# Fitting a nanobody to the surface of HisIE

How can a binder grip a surface where oily and charged groups lie side by side? This site on the histidine biosynthesis bifunctional protein HisIE mixes leucines and aromatic rings with glutamates, arginines and a lysine. Covering nonpolar groups is generally favorable, but stripping water from a charge is costly unless a partner takes its place.

The target sequence is: MAKEYTEELLIDFGSDGKKLLPVVTQDFTTKEVLILSFVNQEAFEETRRSGYATYWSRSRNELWKKGLTSGDLLRMEEIRINCEQNSLLYLVTPEGKGACHAKDESGMPFSSCYYRKITDSNKLEKI

The starting nanobody is: QVQLQESGGGLVQPGGSLRLSCAASGLTSDNYIMSWYRQAPGKERELVATTGTTEKLKQYADSVKGRFTISRDNAKNTVSLQMNSLKPEDTAVYYCNLIDLSRRGGTKYWGQGTQVTVSS

Computed backbone of the complex, before any changes:
């Protein structure tokens, strides 16, 4: 069955639900790309059930919900899927000060984890 | 209106155990985050443990990992904190916190607190 042409949701999380899909998280209003992360079936289903972005941490082998302790939660507006149904786009409204753990000089969290560019000299420059 | 009632605090010797409980009333769903915070005299309130919208979403302060266990009973809308191997530095007022995610913006509620005292 060609996944590109069906209306059926055919995400393959593997037989045990543990296969990971990459997820891009983007601000619904500004379209700023905020985070790249991963989900298994459990994280995907918890995102849909709770209405708040929930991911799978490969390093910790556990669910993580962005902002669970800080209150910088990411409220789901929409989930999109790519043509082959093997990656996701989470469109969110951030409900806190910023999506990134890192902070600027004033102590405010960056809105996105992609706050630096790589220069021709292999150095990082804030945007 | 959501209301929180803590119980289970008390006086215990070092190495002892206590179990705190927090019962929530007025909830319309199980779509909420529950946490335990504590505040020692002269210190800022600090996070101890959090359970998210599912039992598998748990987080602990480093100072209590391996000693404290948070658990959640959705049928009773109750969260518990099992505190083992208690130390004098665990002495504090323990507060239950709930964030109700069924409402836009995540409404936050606090209990009145329960005293835990660990002394030799």
């Amino acid at each position: 069955m060609a996944k590109e042409y069906t209306e059926e949701l055919l995400i393959d999380f593997g037989s045990d639900g543990k296969k990971l899909l990459p997820v891009v998280t983007q601000d619904f209003t500004t379209k700023e790309v905020l985070i790249l992360s991963f989900v298994n079936q459990e994280a995907f289903e918890e995102t849909r059930r709770s209405g708040y972005a929930t991911y799978w941490s490969r390093s910790r082998n556990e669910l993580w919900k962005k902002g669970l302790t800080s209150g910088d939660l990411l409220r789901m507006e929409e989930i999109r899927i790519n043509c082959e149904q093997n990656s996701l786009l989470y469109l969110v409204t951030p409900e806190g000060k910023g999506a990134c753990h890192a902070k600027d000089e004033s102590g405010m969290p960056f809105s996105s984890c992609y706050y630096r560019k790589i220069t021709d000299s292999n150095k990082l420059e804030k945007i | 209106q959501v209301q929180l009632q803590e119980s289970g605090g008390g006086l215990v010797q070092p190495g002892g155990s206590l179990r705190l409980s927090c019962a929530a009333s007025g909830l319309t769903s199980d779509n909420y985050i529950m946490s335990w915070y504590r505040q020692a005299p002269g210190k800022e309130r600090e996070l101890v443990a959090t359970t998210g919208t599912t039992e598998k979403l748990k987080q602990y302060a480093d100072s209590v990992k391996g000693r404290f266990t948070i658990s959640r009973d959705n049928a009773k809308n109750t969260v518990s904190l099992q505190m083992n191997s208690l130390k004098p530095e665990d002495t504090a007022v323990y507060y239950c916190n709930l964030i109700d995610l069924s409402r836009r913006g995540g409404t936050k509620y606090w209990g009145q607190g329960t005293q835990v005292t660990v002394s030799s």

Residues are numbered sequentially along each chain, without an antibody numbering scheme. All structures and binding outcomes here are computed predictions about the interface, untested by experiment. Every mutation is in the nanobody, and each mutant is built from and compared with the baseline, the best design so far.

## CDR1 and CDR3 around target S50 and Y52

Binder N31, in CDR1, rests against target S50 and hydrogen bonds to its backbone. What does N31R do? It reduces predicted binding, and the mutant cannot be placed reliably on the target. Arginine is probably too long to reproduce the close contact of a short amide.

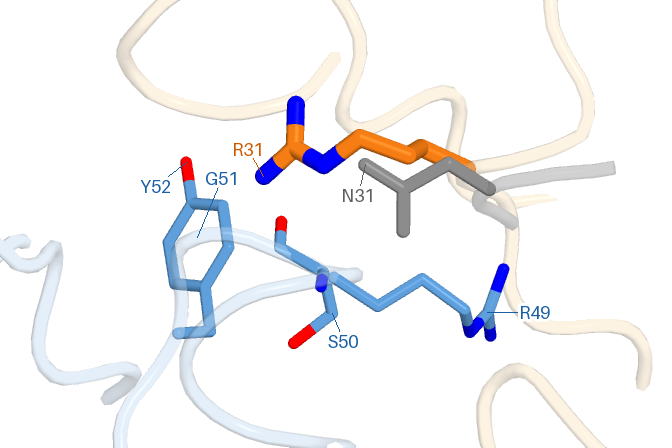
N31R is overlaid on the baseline pose, with the old side chain gray, the new one orange, and target R49, S50, G51 and Y52 blue. The close-ups each come from a single predicted structure, whose polar contacts are dashed; the text follows the consensus of the predictions, so the two can differ.

In CDR3, binder L101 lies against target Y52. How does its isomer fare in L101I? Predicted binding is reduced, with no dependable pose to inspect. Moving the branch closer to the backbone may spoil the fit against the ring, even though the side chain stays hydrophobic.

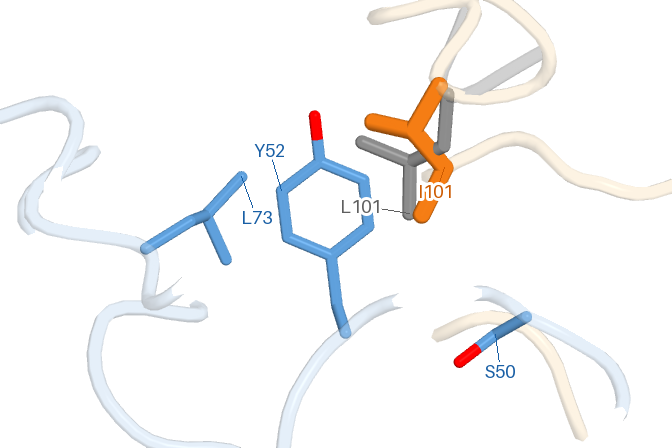
L101I is shown with target S50, Y52 and L73.

## CDR2 and its neighboring loops at the target helix and strand

In CDR2, binder T54 touches target E46, while binder K56 forms a salt bridge with target E42. What happens when both change along with the leucine facing target Y52, in T54S+K56N+L101I? The combination reduces predicted binding and leaves the pose uncertain. Asparagine cannot keep the salt bridge, but L101I is unfavorable alone and could be enough to explain the result.

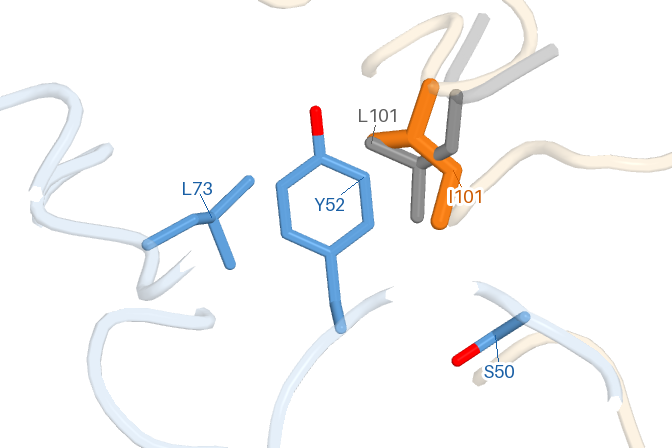
The L101I mutation of this mutant appears beside target S50, Y52 and L73.

Binder D30 pairs with target R49, and binder L57 nestles among target E46, L63, W64 and K65, sharing that glutamate with binder T54. What follows from D30N+T54N+L57V? Predicted binding is reduced, and no convincing arrangement emerges. Losing a charge pair or shortening the leucine could each matter, though their effects cannot be separated here.

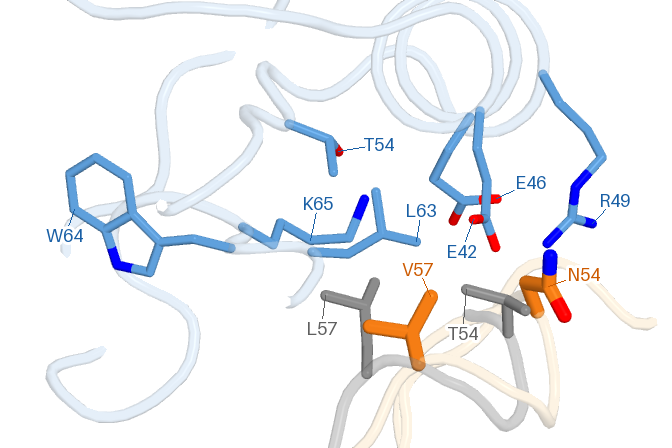
L57V and T54N are shown near target E42, E46, R49, L63, W64 and K65.

Over in CDR3, binder R103 only grazes target Y52. Does exchanging its charge for a nonpolar group, in R103L, matter? Predicted binding is essentially unchanged, so the starting design remains the baseline. The leucine's contacts are uncertain, but the result suggests that this arginine contributes little.

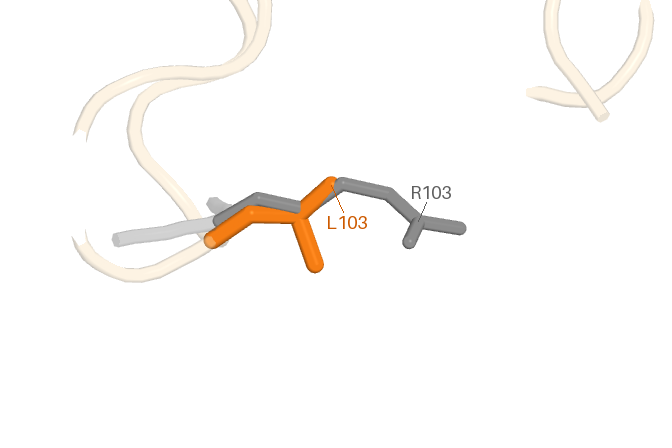
R103L is shown with no target residue near enough to draw.

Binder I33 leans on target L68, binder L57 on the cluster around target W64, and binder L101 on target Y52. How does the interface respond to I33E+L57N+L101M? This mutant has reduced predicted binding and no trustworthy pose. Making hydrophobic contact residues polar is a plausible cause, although the methionine may also contribute.

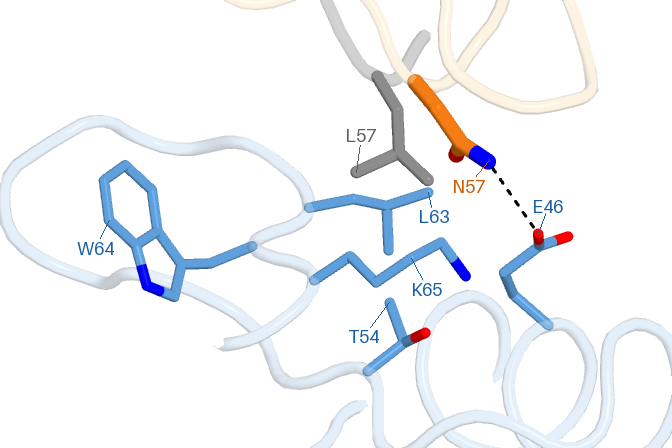
L57N is shown among target E46, T54, L63, W64 and K65.

What if L57Y alone puts an aromatic ring where the leucine meets target E46, L63, W64 and K65? Predicted binding is reduced. The geometry is unresolved, but a rigid, hydroxyl-tipped ring may fit poorly in a space that accommodates leucine.

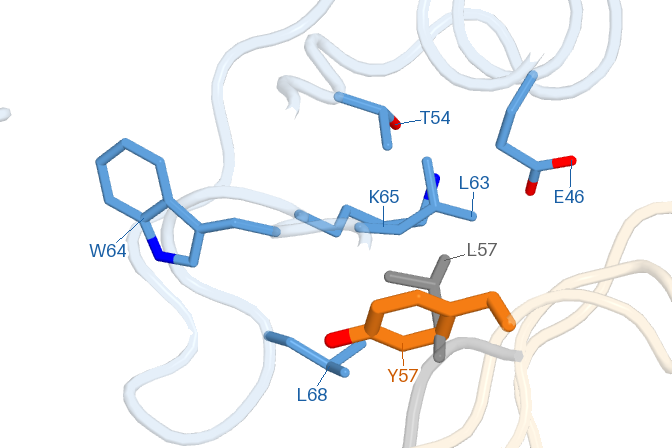
L57Y appears with target E46, L63, W64, K65 and L68.

Binder K56 both lies against target E42 and pairs with its charge. What comes of K56R, which keeps the positive charge? Predicted binding is improved, and this mutant becomes the baseline. Arginine preserves both interactions, perhaps with a better fit between its flat guanidinium group and the carboxylate. Elsewhere, binder R104 gains a salt bridge with target E77, so the benefit need not be wholly local.

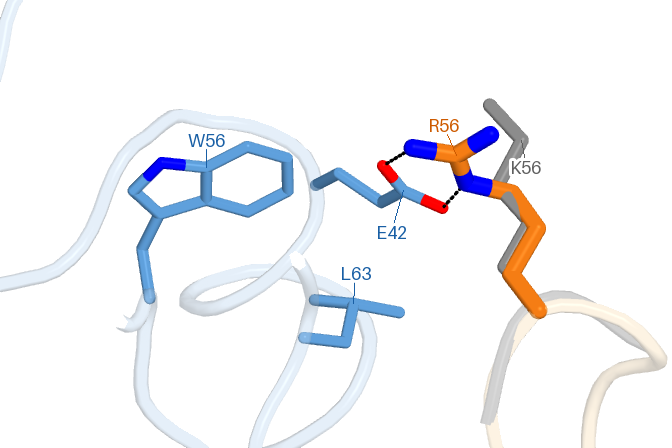
K56R is shown with target E42, W56 and L63.

## CDR3 beside target Y52 and E95

Binder G105 hydrogen bonds through its backbone to target E95. What happens when G105P exchanges the most flexible residue for the most constrained? The swap improves predicted binding and is carried forward. Proline rests against target E95 in place of the hydrogen bond, and the backbone of binder G106 gains a bond to target Y52, while binder R104 loses its bridge to target E77. A stiffer loop may pay less to adopt its bound shape.

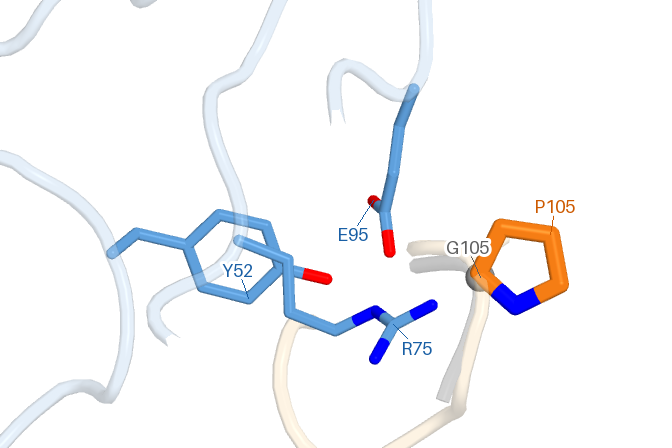
G105P is shown beside target Y52, R75 and E95.

The backbone of binder G106 now bonds to target Y52 and E95. How does T54S+L57Y+G106R fare, altering this glycine along with the CDR2 residues that touch target E46 and the W64 cluster? Predicted binding is greatly reduced, and the complex has no reliable pose. L57Y is already unfavorable alone, so the loss cannot be assigned to the serine or arginine.

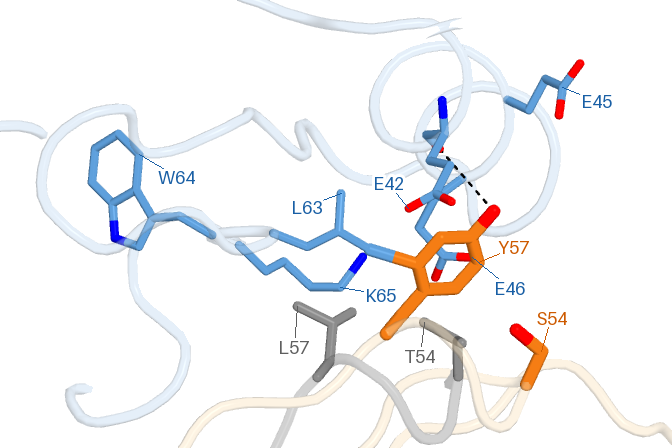
L57Y and T54S appear with target E42, E45, E46, L63, W64 and K65.

Take the same glycine, with its backbone bonds to target Y52 and E95: what does G106S do? It improves predicted binding and joins the baseline. Serine keeps those bonds and adds a side-chain hydrogen bond to target E95, and the bridge between binder R104 and target E77 returns. A small hydroxyl group seems able to reach the carboxylate without displacing the loop.

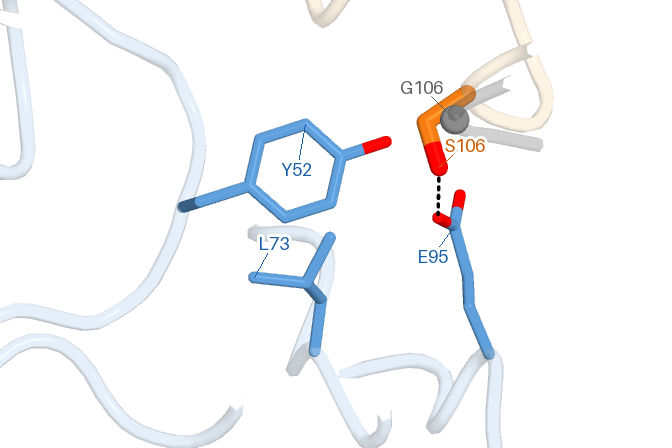
G106S is shown with target Y52, L73 and E95.

## The target loop around L68

Binder I33 touches target L68, with the positive charge of target K65 nearby. What does a negative charge do here, in I33E? Predicted binding is sharply reduced. Yet the modelled glutamate forms a salt bridge with target K65 and still touches target L68, which binder Q59 now also reaches. These contacts do not explain the loss. One possibility is that pulling a carboxylate out of water beside a leucine costs more than the salt bridge repays.

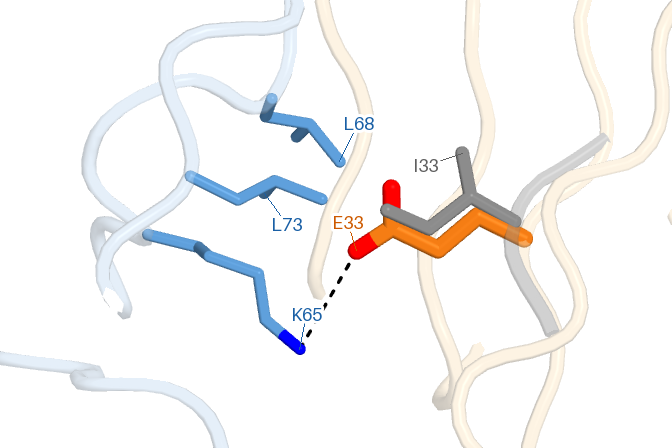
I33E is shown with target K65, L68 and L73.

What about I33K+R56K+L57N, which changes the binder's contacts with target L68, E42 and the W64 cluster, respectively? The result is a large reduction in predicted binding, with no clear docking arrangement. The mutant reverses a favorable mutation and makes hydrophobic positions charged or polar, so several penalties may add up.

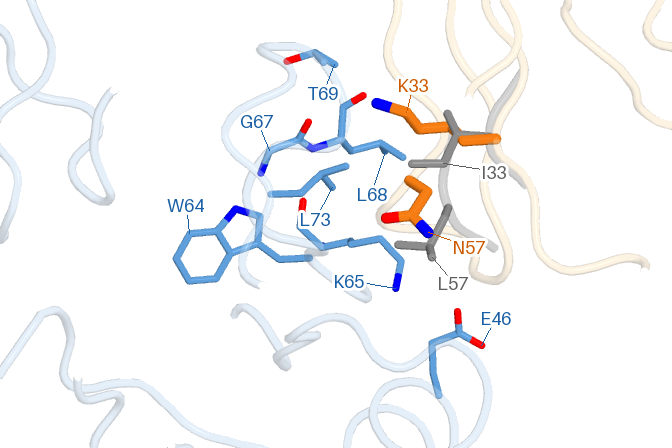
L57N and I33K are overlaid on the baseline pose near target E46, W64, K65, L68 and L73.

Neither M34 in CDR1 nor K108 in CDR3 keeps a steady contact with the target. What is the effect of M34A+K108R? Predicted binding is improved, and both mutations are kept. Binder A34 stays out of contact, R108 brushes target S70 and G71, and binder I33 now reaches target L73. A smaller neighbor may let that isoleucine settle differently, but neither mutation is tested alone.

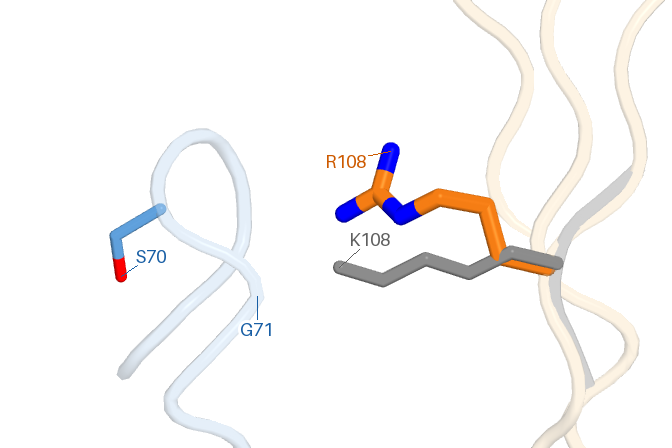
K108R appears beside target S70 and G71.

Binder I33 now spans target L68 and L73, binder P105 meets target E95, and binder R108 skims target S70 and G71. How do branched hydrophobic replacements fare in I33L+P105V+R108I? They leave predicted binding much reduced and the pose in doubt. An altered shape at position 33 or the loss of proline's constraint could be responsible, and a role for R108I cannot be excluded.

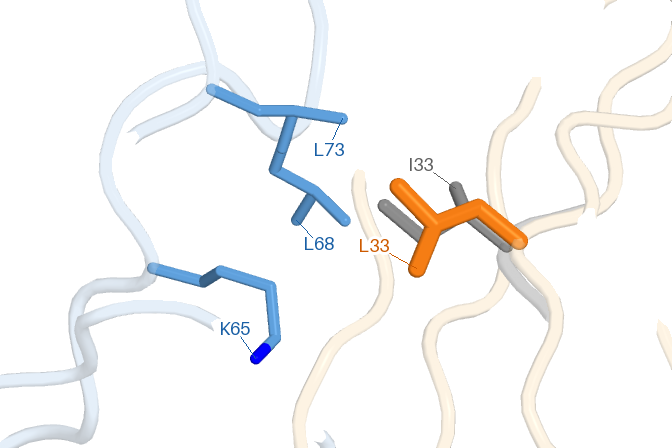
I33L is shown with target K65, L68 and L73.

## Charged side chains in CDR2 and CDR3

Binder R56 pairs with target E42, while binder R104 pairs with target E77 and lies against the like-charged target R75. What does R56F+R104K do? Predicted binding is strongly reduced. Phenylalanine hardly reaches target E42, and lysine stays beside target R75 without bridging to E77. Losing both salt bridges is the likely cause, though other contacts shift too. Binder I33 trades target L73 for K65, binder Q59 leaves target T69, binder S106 loses its bond to target Y52, and binder R108 gains one to the backbone of target T69.

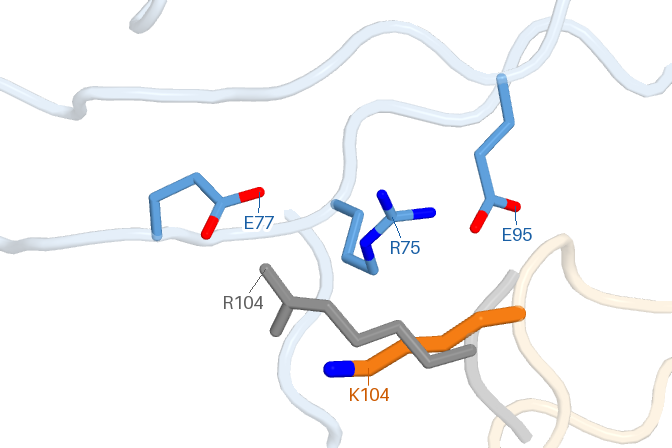
R104K is shown with target R75, E77 and E95.

Binder K58 and D100 have no lasting target contacts, and binder R103 lightly touches target Y52. What happens when K58T+D100L+R103N removes their charges? Predicted binding is improved, making this mutant the baseline. Binder T58 and L100 still make no steady contact, and N103 only grazes target Y52, so the contacts offer no explanation. Loop shape or charge balance may be involved.

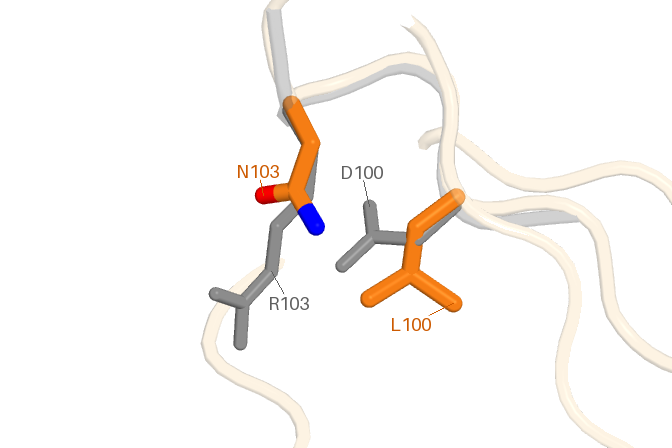
R103N and D100L are shown with no target residue within drawing range.

## The whole interface

The best design carries M34A+K56R+K58T+D100L+R103N+G105P+G106S+K108R, and its predicted binding is greatly improved over the start.

Its sequence is: QVQLQESGGGLVQPGGSLRLSCAASGLTSDNYIASWYRQAPGKERELVATTGTTERLTQYADSVKGRFTISRDNAKNTVSLQMNSLKPEDTAVYYCNLILLSNRPSTRYWGQGTQVTVSS

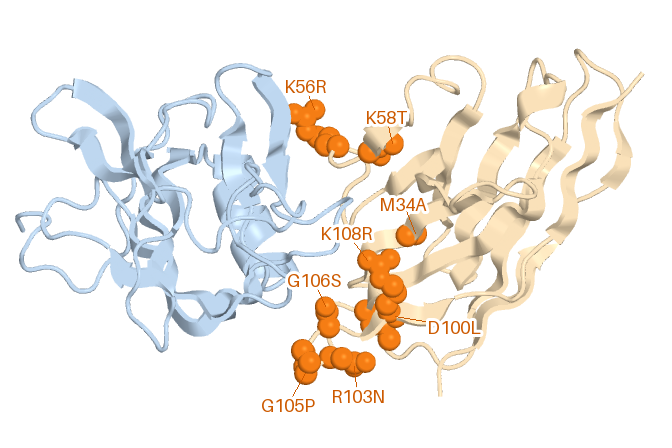
The final complex shows the target in pale blue and the binder in pale orange, with side chains that differ from the start as orange spheres.

What, then, does this target want? In the confidently modelled final complex, binder I33 covers target L68 and L73, binder L57 fits among target E46, L63, W64 and K65, and binder L101 meets target Y52. The predictions favor keeping these aliphatic shapes, since every mutant that alters one fares worse. Around them, binder L47, T50 and Q59 cover the target's L68 and T69 stretch, while binder N31 hydrogen bonds to target S50 and binder T53 to target E46 and R49.

The predictions also favor well-placed partners for the target's glutamates: arginine at binder position 56 for target E42, probably arginine at 104 for target E77, and proline then serine at 105 and 106 for target E95. Neutral residues at binder positions 58, 100 and 103 are favored as a group, as is A34 together with R108. They disfavor arginine at 31, tyrosine at 57, isoleucine at 101 and a charge at 33, even one that finds a salt bridge.